Mutating a minibinder against a DUF3168 domain-containing protein

The target was a DUF3168 domain-containing protein.

Target sequence: MKKGGTQIEKDVFDTFQTEIGAFVRGGVYLQGTRPHNSFEEDCVIGFLTGLDKDIQEGKVNINFYVPKINAGSQKKIKNIARILEIEAFICGLVTRITDEYRFYQEQTIHSFEEDDNQTLVNVTLRYKRFSNY

Starting binder sequence: MSDEELIEKAKEYAELIKLAEEYEKAGDDEGFEEVFDELIAIIAEETKDNPEMQDELERLKKGFDINKKLVIEFFKQFYEAYFKPRLEAIKQ

Here is the predicted structure of the unmutated complex.
């Protein structure tokens, strides 16, 4: 039985939320459910794309919002030490095998300026889903 | 601190960043660590009343396998956020 993207997104959330939640300073959210205007170090998990052949495979984003540091002027700076901690944490976490899934990371973790107050750390999780028919 | 002291400190800091870049390119871990310690000490003194910055400095000091290029980027961002605006204020 094939799962849709929302079901796969929930499965990824259920697989990782406890470990991620113990690590981040804010909350862990499904895509679209992060509180509007949150300034916390949150993690957001969202389905990106899938290909449904004999095995379902695709990509899920795991995004961390990392607050910047006030250095005593109008400009804030990246919390680089925390970004490095997140990168190390998630690299050790996301390679995972369950009865239903093989999860892995193939791409380097990437960060961007989200806005003046936070940096976005993006992890693209690859999945292969094996279901017994 | 006086305008002259600020200008001299900013120059020292910028020169230390250049030195850190040279050590990173050369793979000179001992040289990099010495310059790292000096840059951290300057930031720690300038921001001694800033708990967020003190926490970041402690995390950087504790990082054993710190990516040198990212650490240099942090020092450059601090120059842009702290020294540069203050120097511009002197020039009117």

All structures and binding outcomes described here were predicted by computer rather than measured.

1. The mutation E52K reversed a charge in binder helix 3, where Glu52 had rested against target Ile69. It was predicted to be harmful and was dropped. No reliable bound arrangement emerged, so the cause was unclear.

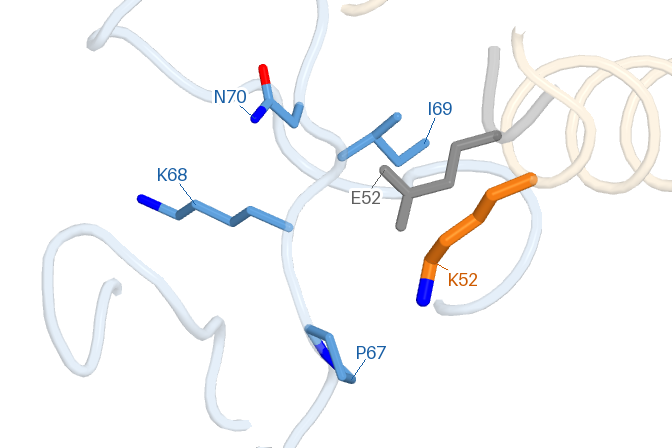
E52K near target Ile69 and Asn70, with the old side chain gray, the new one orange and target residues blue. Here and below, any dashes link polar atoms that lie close in one sampled model; the discussion ignores those that don't recur across predictions.

2. I66V shortened a helix 3 residue that had no lasting contact with the target. Predicted to be very helpful, it entered the working design. Val66 only grazed target Leu84 and Glu87, but binder Leu60 and Leu70 now met target Ile80, and binder Glu52 hydrogen-bonded to the target's Asn70 backbone. Although binder Ala81 left target Lys75, the smaller side chain may have let the helices settle better.

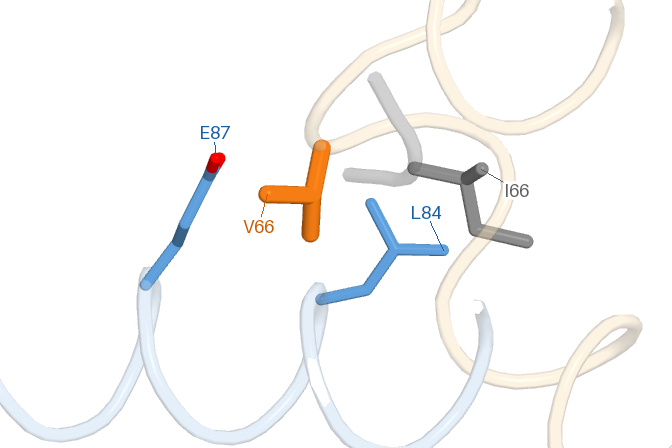
I66V near target Leu84 and Glu87, with the old binder laid onto the new pose.

3. T47Q lengthened a loop residue that had brushed target Ala71. The prediction was harmful, and threonine stayed. Gln47 lay against Ala71 and hydrogen-bonded to its backbone, but binder Glu52 lost its bond to target Asn70 and binder Leu60 left target Ile80, losses that perhaps outweighed the gain.

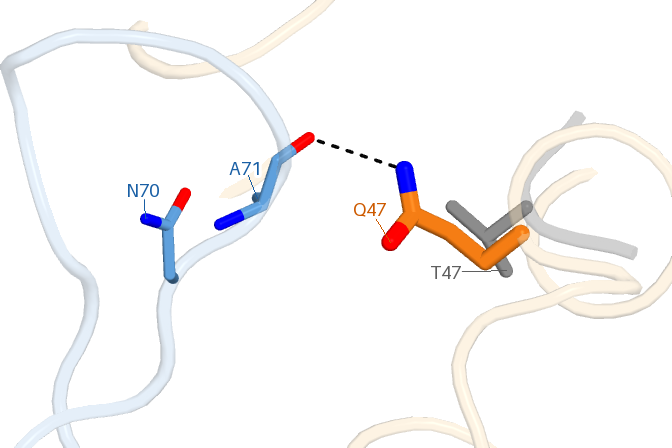
T47Q beside target Asn70 and Ala71.

4. In helix 4, L70W replaced a leucine nestled against target Ile80 and Leu84. This variant was predicted to be very harmful and was discarded. It could not be placed reliably, possibly because tryptophan was too bulky for that hydrophobic patch.

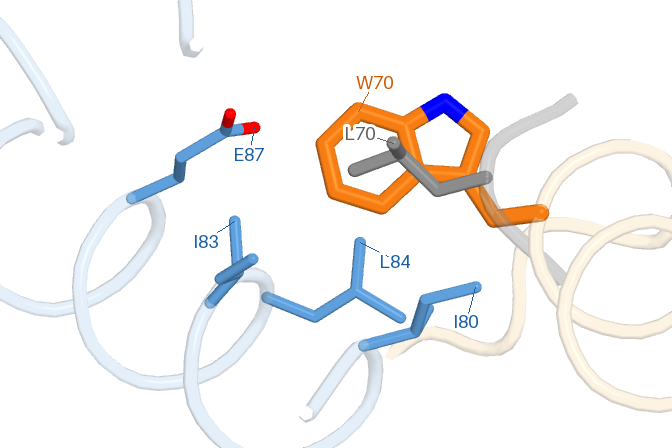
L70W among target Ile80, Ile83, Leu84 and Glu87.

5. R59N removed a helix 3 arginine that formed a salt bridge with target Glu85 while lying near target Arg25 and Arg82. The mutation was rejected as very harmful in prediction. No dependable complex emerged, suggesting that the bridge was worth more than relief from the neighbouring positive charges.

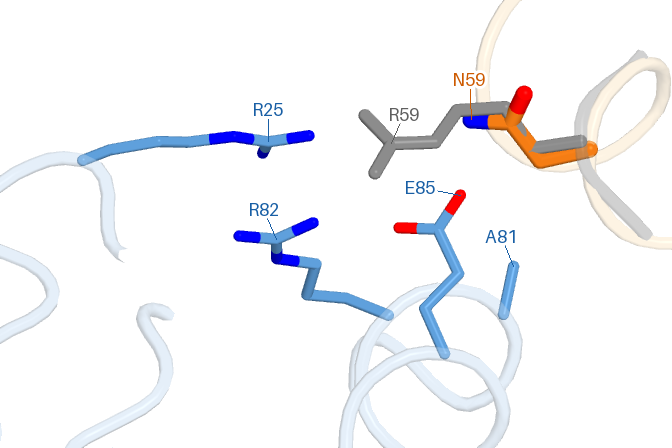
R59N with target Arg25, Arg82 and Glu85.

6. E52H and R59V together replaced the glutamate touching target Ile69 and Asn70 and the arginine paired with target Glu85. The pair, predicted to be very harmful, was set aside. The binder's position became uncertain; losing the salt bridge may have contributed, but neither mutation was tested alone.

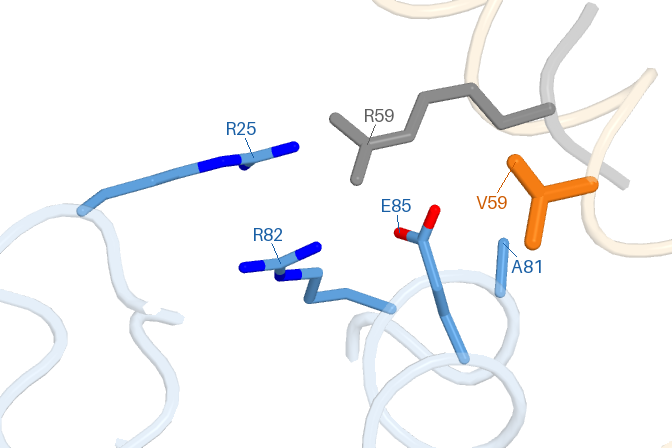
R59V with target Arg25, Arg82 and Glu85.

7. T47I and N50Q altered the loop where binder Thr47 skimmed target Ala71 and binder Asn50 hydrogen-bonded to the target's Asn70 backbone. They were predicted to be very harmful and were not kept. Without a trustworthy complex, their effects could not be separated.

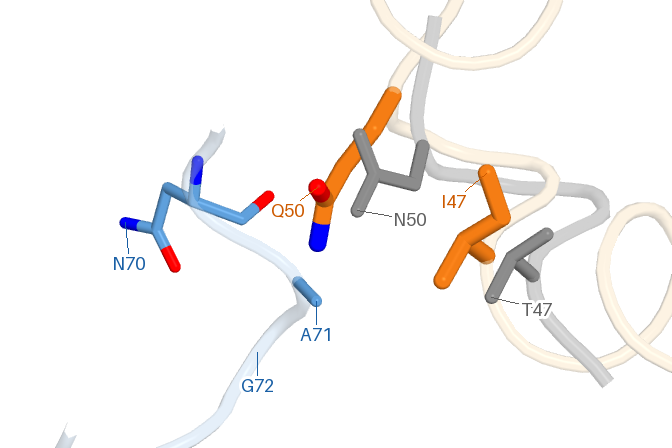
T47I and N50Q near target Asn70, Ala71 and Gly72.

8. F78V removed a helix 4 aromatic ring that had leaned on target Ala71. It was predicted to be helpful and joined I66V in the working design. Val78 lightly touched target Ile77, while binder Glu73 gained contact with target Ile80 and binder Met53 left target Ile69. The benefit probably came from a shift in the surrounding fit.

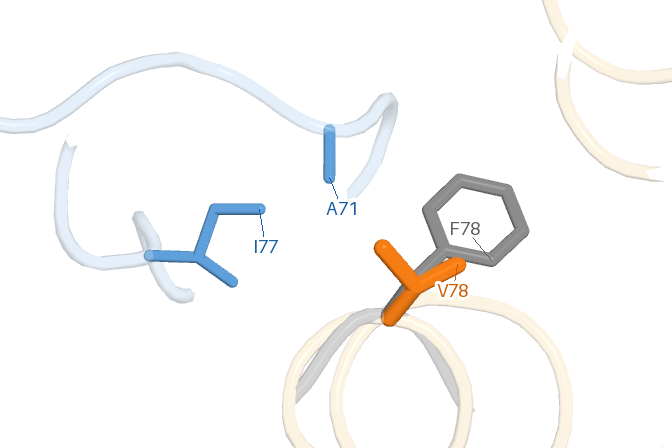
F78V near target Ala71 and Ile77.

9. M53N and Y82F changed two neighbours of target Ala71, which the methionine had pressed against and the tyrosine had scarcely reached. The combination was predicted to be very harmful and was dropped. No clear binding mode remained, perhaps through loss of methionine's nonpolar surface, though either mutation could have been responsible.

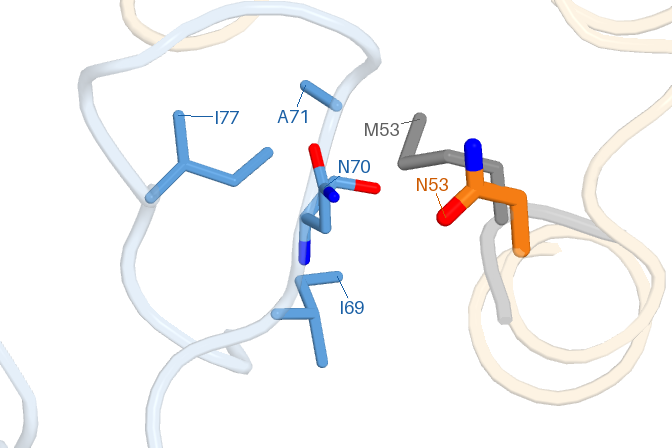
M53N near target Ile69, Ala71 and Ile77, with the variant laid onto the earlier design's pose.

10. N67D and L70E introduced acids where binder Asn67 had hydrogen-bonded to target Glu87 and binder Leu70 had contacted target Ile80, Leu84 and Phe112. Predicted to be very harmful, they were discarded. The variant had no reliable placement. Repulsion from Glu87 and burial of a charge in the hydrophobic patch were both plausible causes.

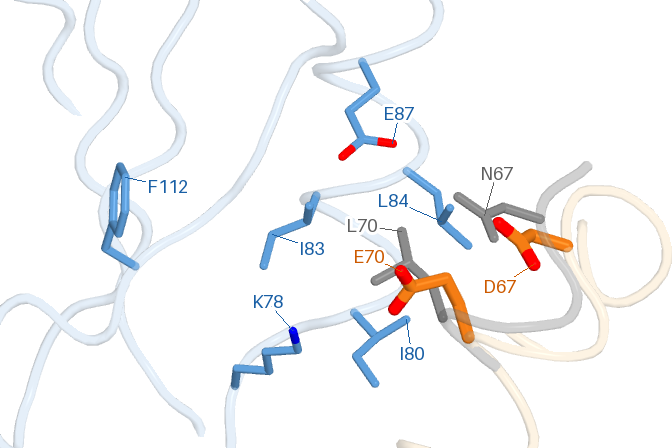
N67D and L70E among target Ile80, Leu84, Glu87 and Phe112.

11. T47W put a large ring system where threonine had just reached target Ala71. The predicted effect was very harmful, so threonine remained. The loop may have lacked room for tryptophan, but there was no dependable structure to show this.

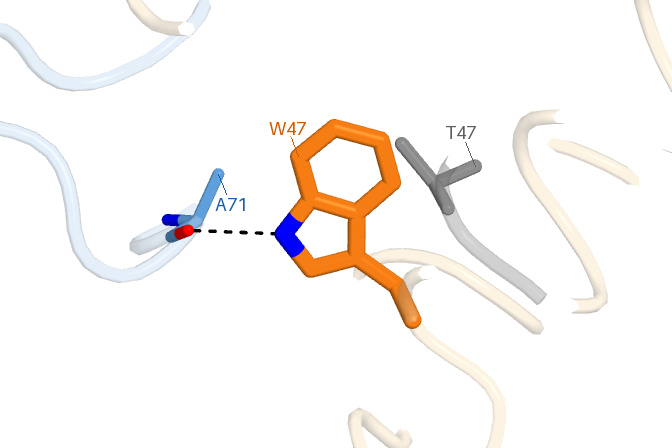
T47W beside target Ala71.

12. N50P and L70A removed the amide bonded to the target's Asn70 backbone and trimmed the leucine lying on target Ile80, Leu84 and Phe112. This variant was predicted to be very harmful and was rejected. Its position was unresolved; lost hydrogen bonding, a stiffened loop or reduced hydrophobic contact could each have mattered.

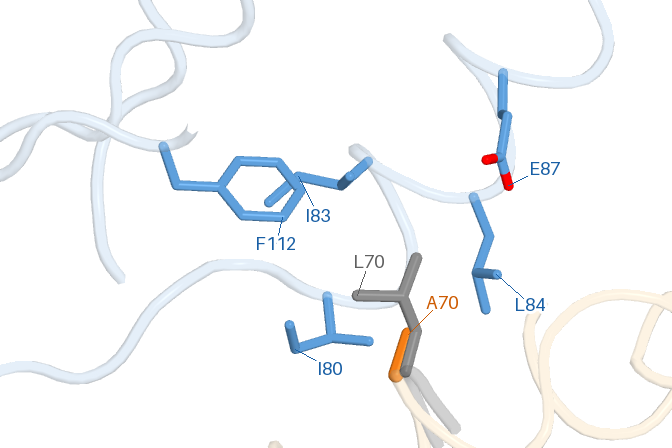
L70A near target Ile80, Leu84 and Phe112, with the variant laid onto the earlier design's pose.

13. E52K returned alongside E56D. Binder Glu52 had touched target Ile69 and Asn70, while binder Glu56 had lain along target Ile69, Asn79 and Ala81, hydrogen-bonding to the backbone of Ile80 and Ala81. The pair was predicted to be very harmful and was dropped. No convincing complex formed, and since E52K had been unfavorable alone, the share due to E56D was unknown.

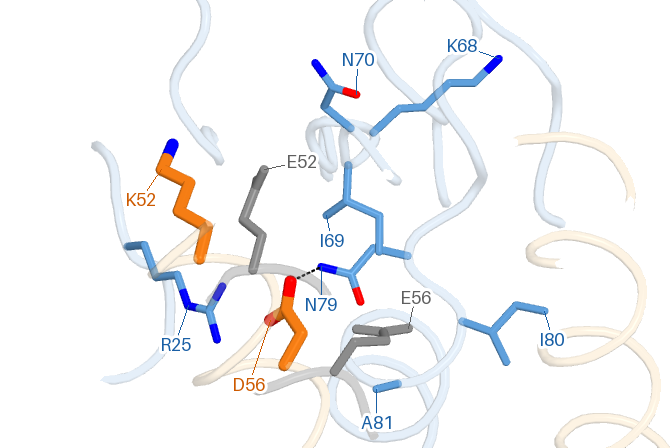
E52K and E56D near target Ile69, Asn70, Asn79, Ile80 and Ala81.

14. L60W enlarged a helix 3 leucine seated on target Ile80 and Ala81. It was predicted to be very harmful, and leucine was retained. Trp60 kept those contacts, and binder Met53 and Ala81 reached target Ile69 and Ile77, respectively. However, binder Glu52 left target Ile69, and binder Glu56 lost its bond to target Ile80 and its packing against target Ala81. The ring probably displaced helix 3.

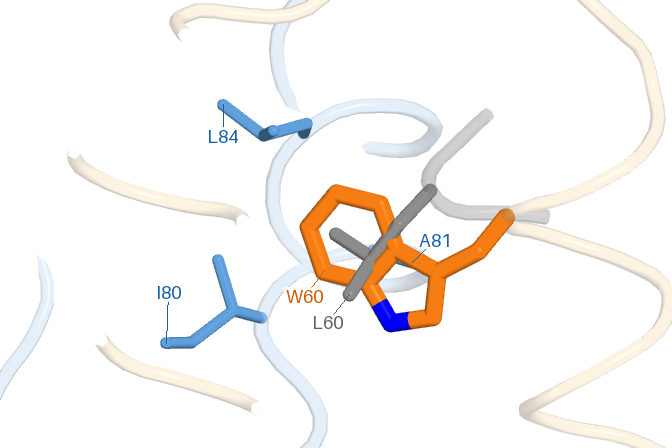
L60W with target Ile80, Ala81 and Leu84.

15. E56S and Q77D shortened two residues bonded to the target backbone, Glu56 at Ile80 and Ala81, and Gln77 at Lys78. The pair was predicted to be harmless but no real gain, leaving the working design unchanged. Ser56 only skimmed target Ile69, Asn79 and Ala81, Asp77 stayed against target Ile77, and binder Leu60 left target Ile80. The contacts did not explain why losing the hydrogen bonds cost so little.

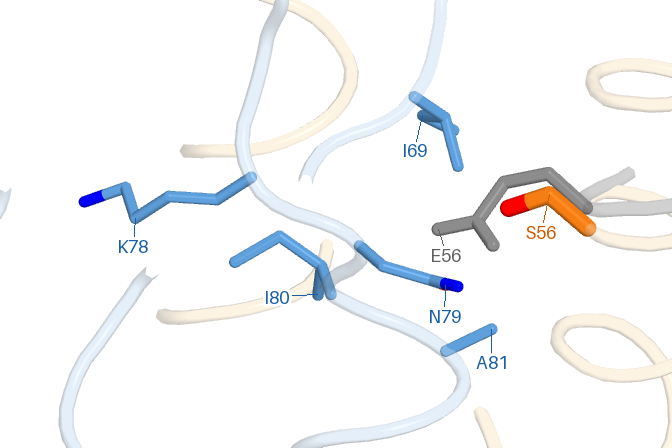
E56S near target Ile69, Asn79, Ile80 and Ala81.

16. R59N was tried again, now with Val78 in the binder and the arginine touching target Ala81 as well as pairing with Glu85. It was harmful in prediction and was not adopted. Asn59 hardly reached that alanine, and binder Glu73 left target Ile80. The missing salt bridge was again the likely cost.

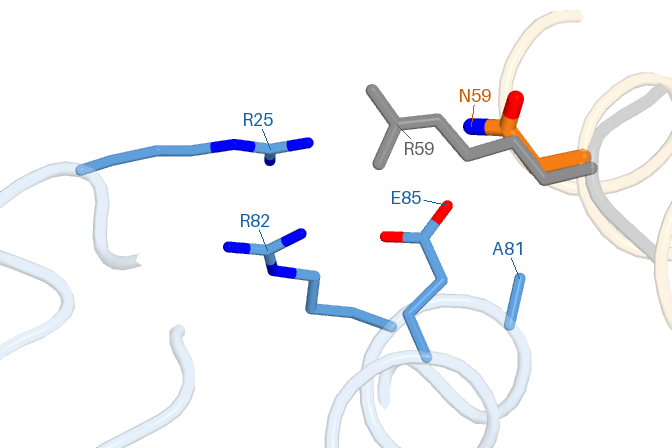
R59N with target Ala81, Arg82 and Glu85.

17. V71W enlarged a helix 4 valine at the fringe of target Ile80 and Leu84. The variant was discarded, being predicted to be very harmful. Trp71 found no stable target contact. Binder Ala81 and Pro85 reached target Lys75 and Ser73, but binder Glu52 and Asn67 lost their hydrogen bonds to target Asn70 and Glu87, suggesting that the added bulk shifted the binder.

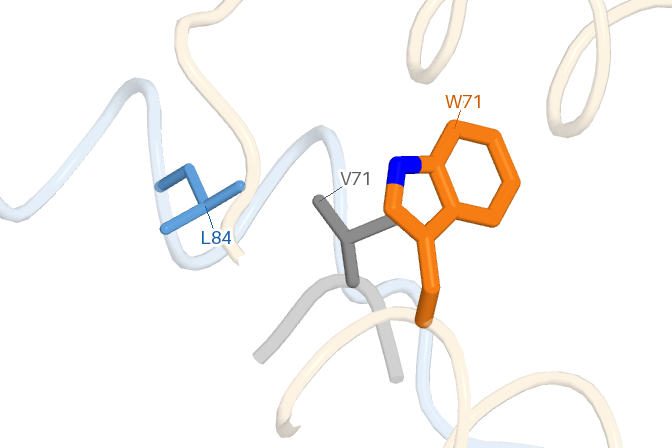
V71W near target Leu84.

18. R59E reversed the charge of the arginine paired with target Glu85. This was predicted to be very harmful, and arginine stayed. Glu59 sat close to Glu85, presumably turning attraction into repulsion that the nearby target arginines did not offset.

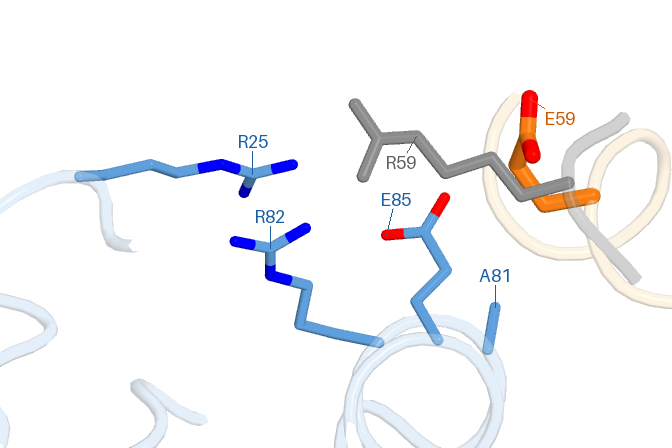
R59E with target Arg25, Arg82 and Glu85.

19. T47Q was combined with Q77N. Binder Thr47 had grazed target Ala71, and binder Gln77 had touched target Ile77 and Lys78, bonding to the latter's backbone. Together they were predicted to be helpful, and both entered the working design. Gln47 rested on target Ala71 and hydrogen-bonded to the backbone of Ala71 and Gly72, while Asn77 kept only the Ile77 contact. The loop bonds may have paid off because the losses of variant 3 did not recur, but neither mutation could be credited alone.

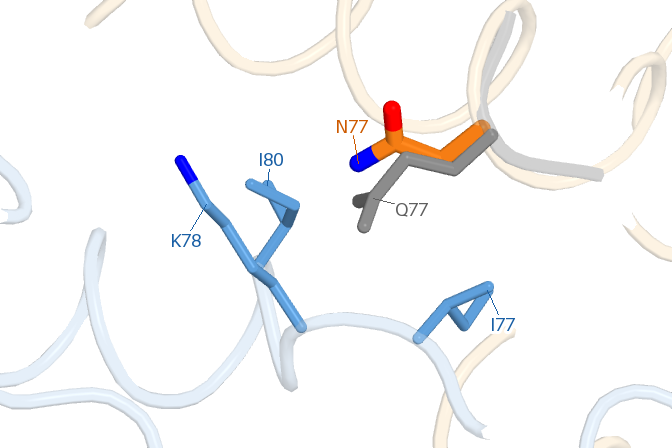
Q77N beside target Ile77, Lys78 and Ile80.

The best design carried T47Q, I66V, Q77N and F78V. It was predicted to be far better than the starting binder, with a confidently modelled interface.

Final binder sequence: MSDEELIEKAKEYAELIKLAEEYEKAGDDEGFEEVFDELIAIIAEEQKDNPEMQDELERLKKGFDVNKKLVIEFFKNVYEAYFKPRLEAIKQ

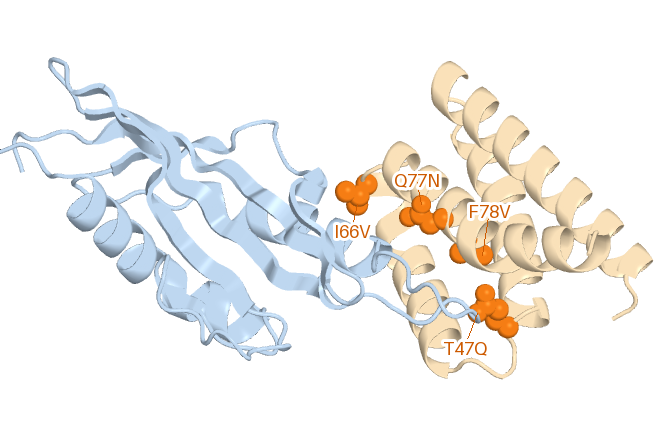
The whole final complex, with the target pale blue, the binder pale orange and side chains that differ from the start as orange spheres.

The predictions favored a binder that covered the target's hydrophobic patch around Ile80 and Leu84 with medium-sized aliphatic side chains, here Leu60 and Leu70. Beside that patch, they favored a positive Arg59 facing target Glu85, and the binder retained a neutral Asn67 bonded to target Glu87. Along the target loop from Asn70 to Ser73, the binder's polar Gln47, Asn50, Glu52 and Arg86 bonded to backbone, while its nonpolar Met53 and Phe74 covered target Ala71 and Ile77. Glutamine at 47 was favored only in a design that also carried Asn77 and Val78. Binder Glu56, although well connected, could give way to serine when accompanied by Q77D.

The predictions also favored small valines at binder positions 66 and 78, which apparently let neighbouring residues fit better. They disfavored tryptophan at 47, 60, 70 and 71, lysine at 52, and every tested replacement of Arg59 or Leu70.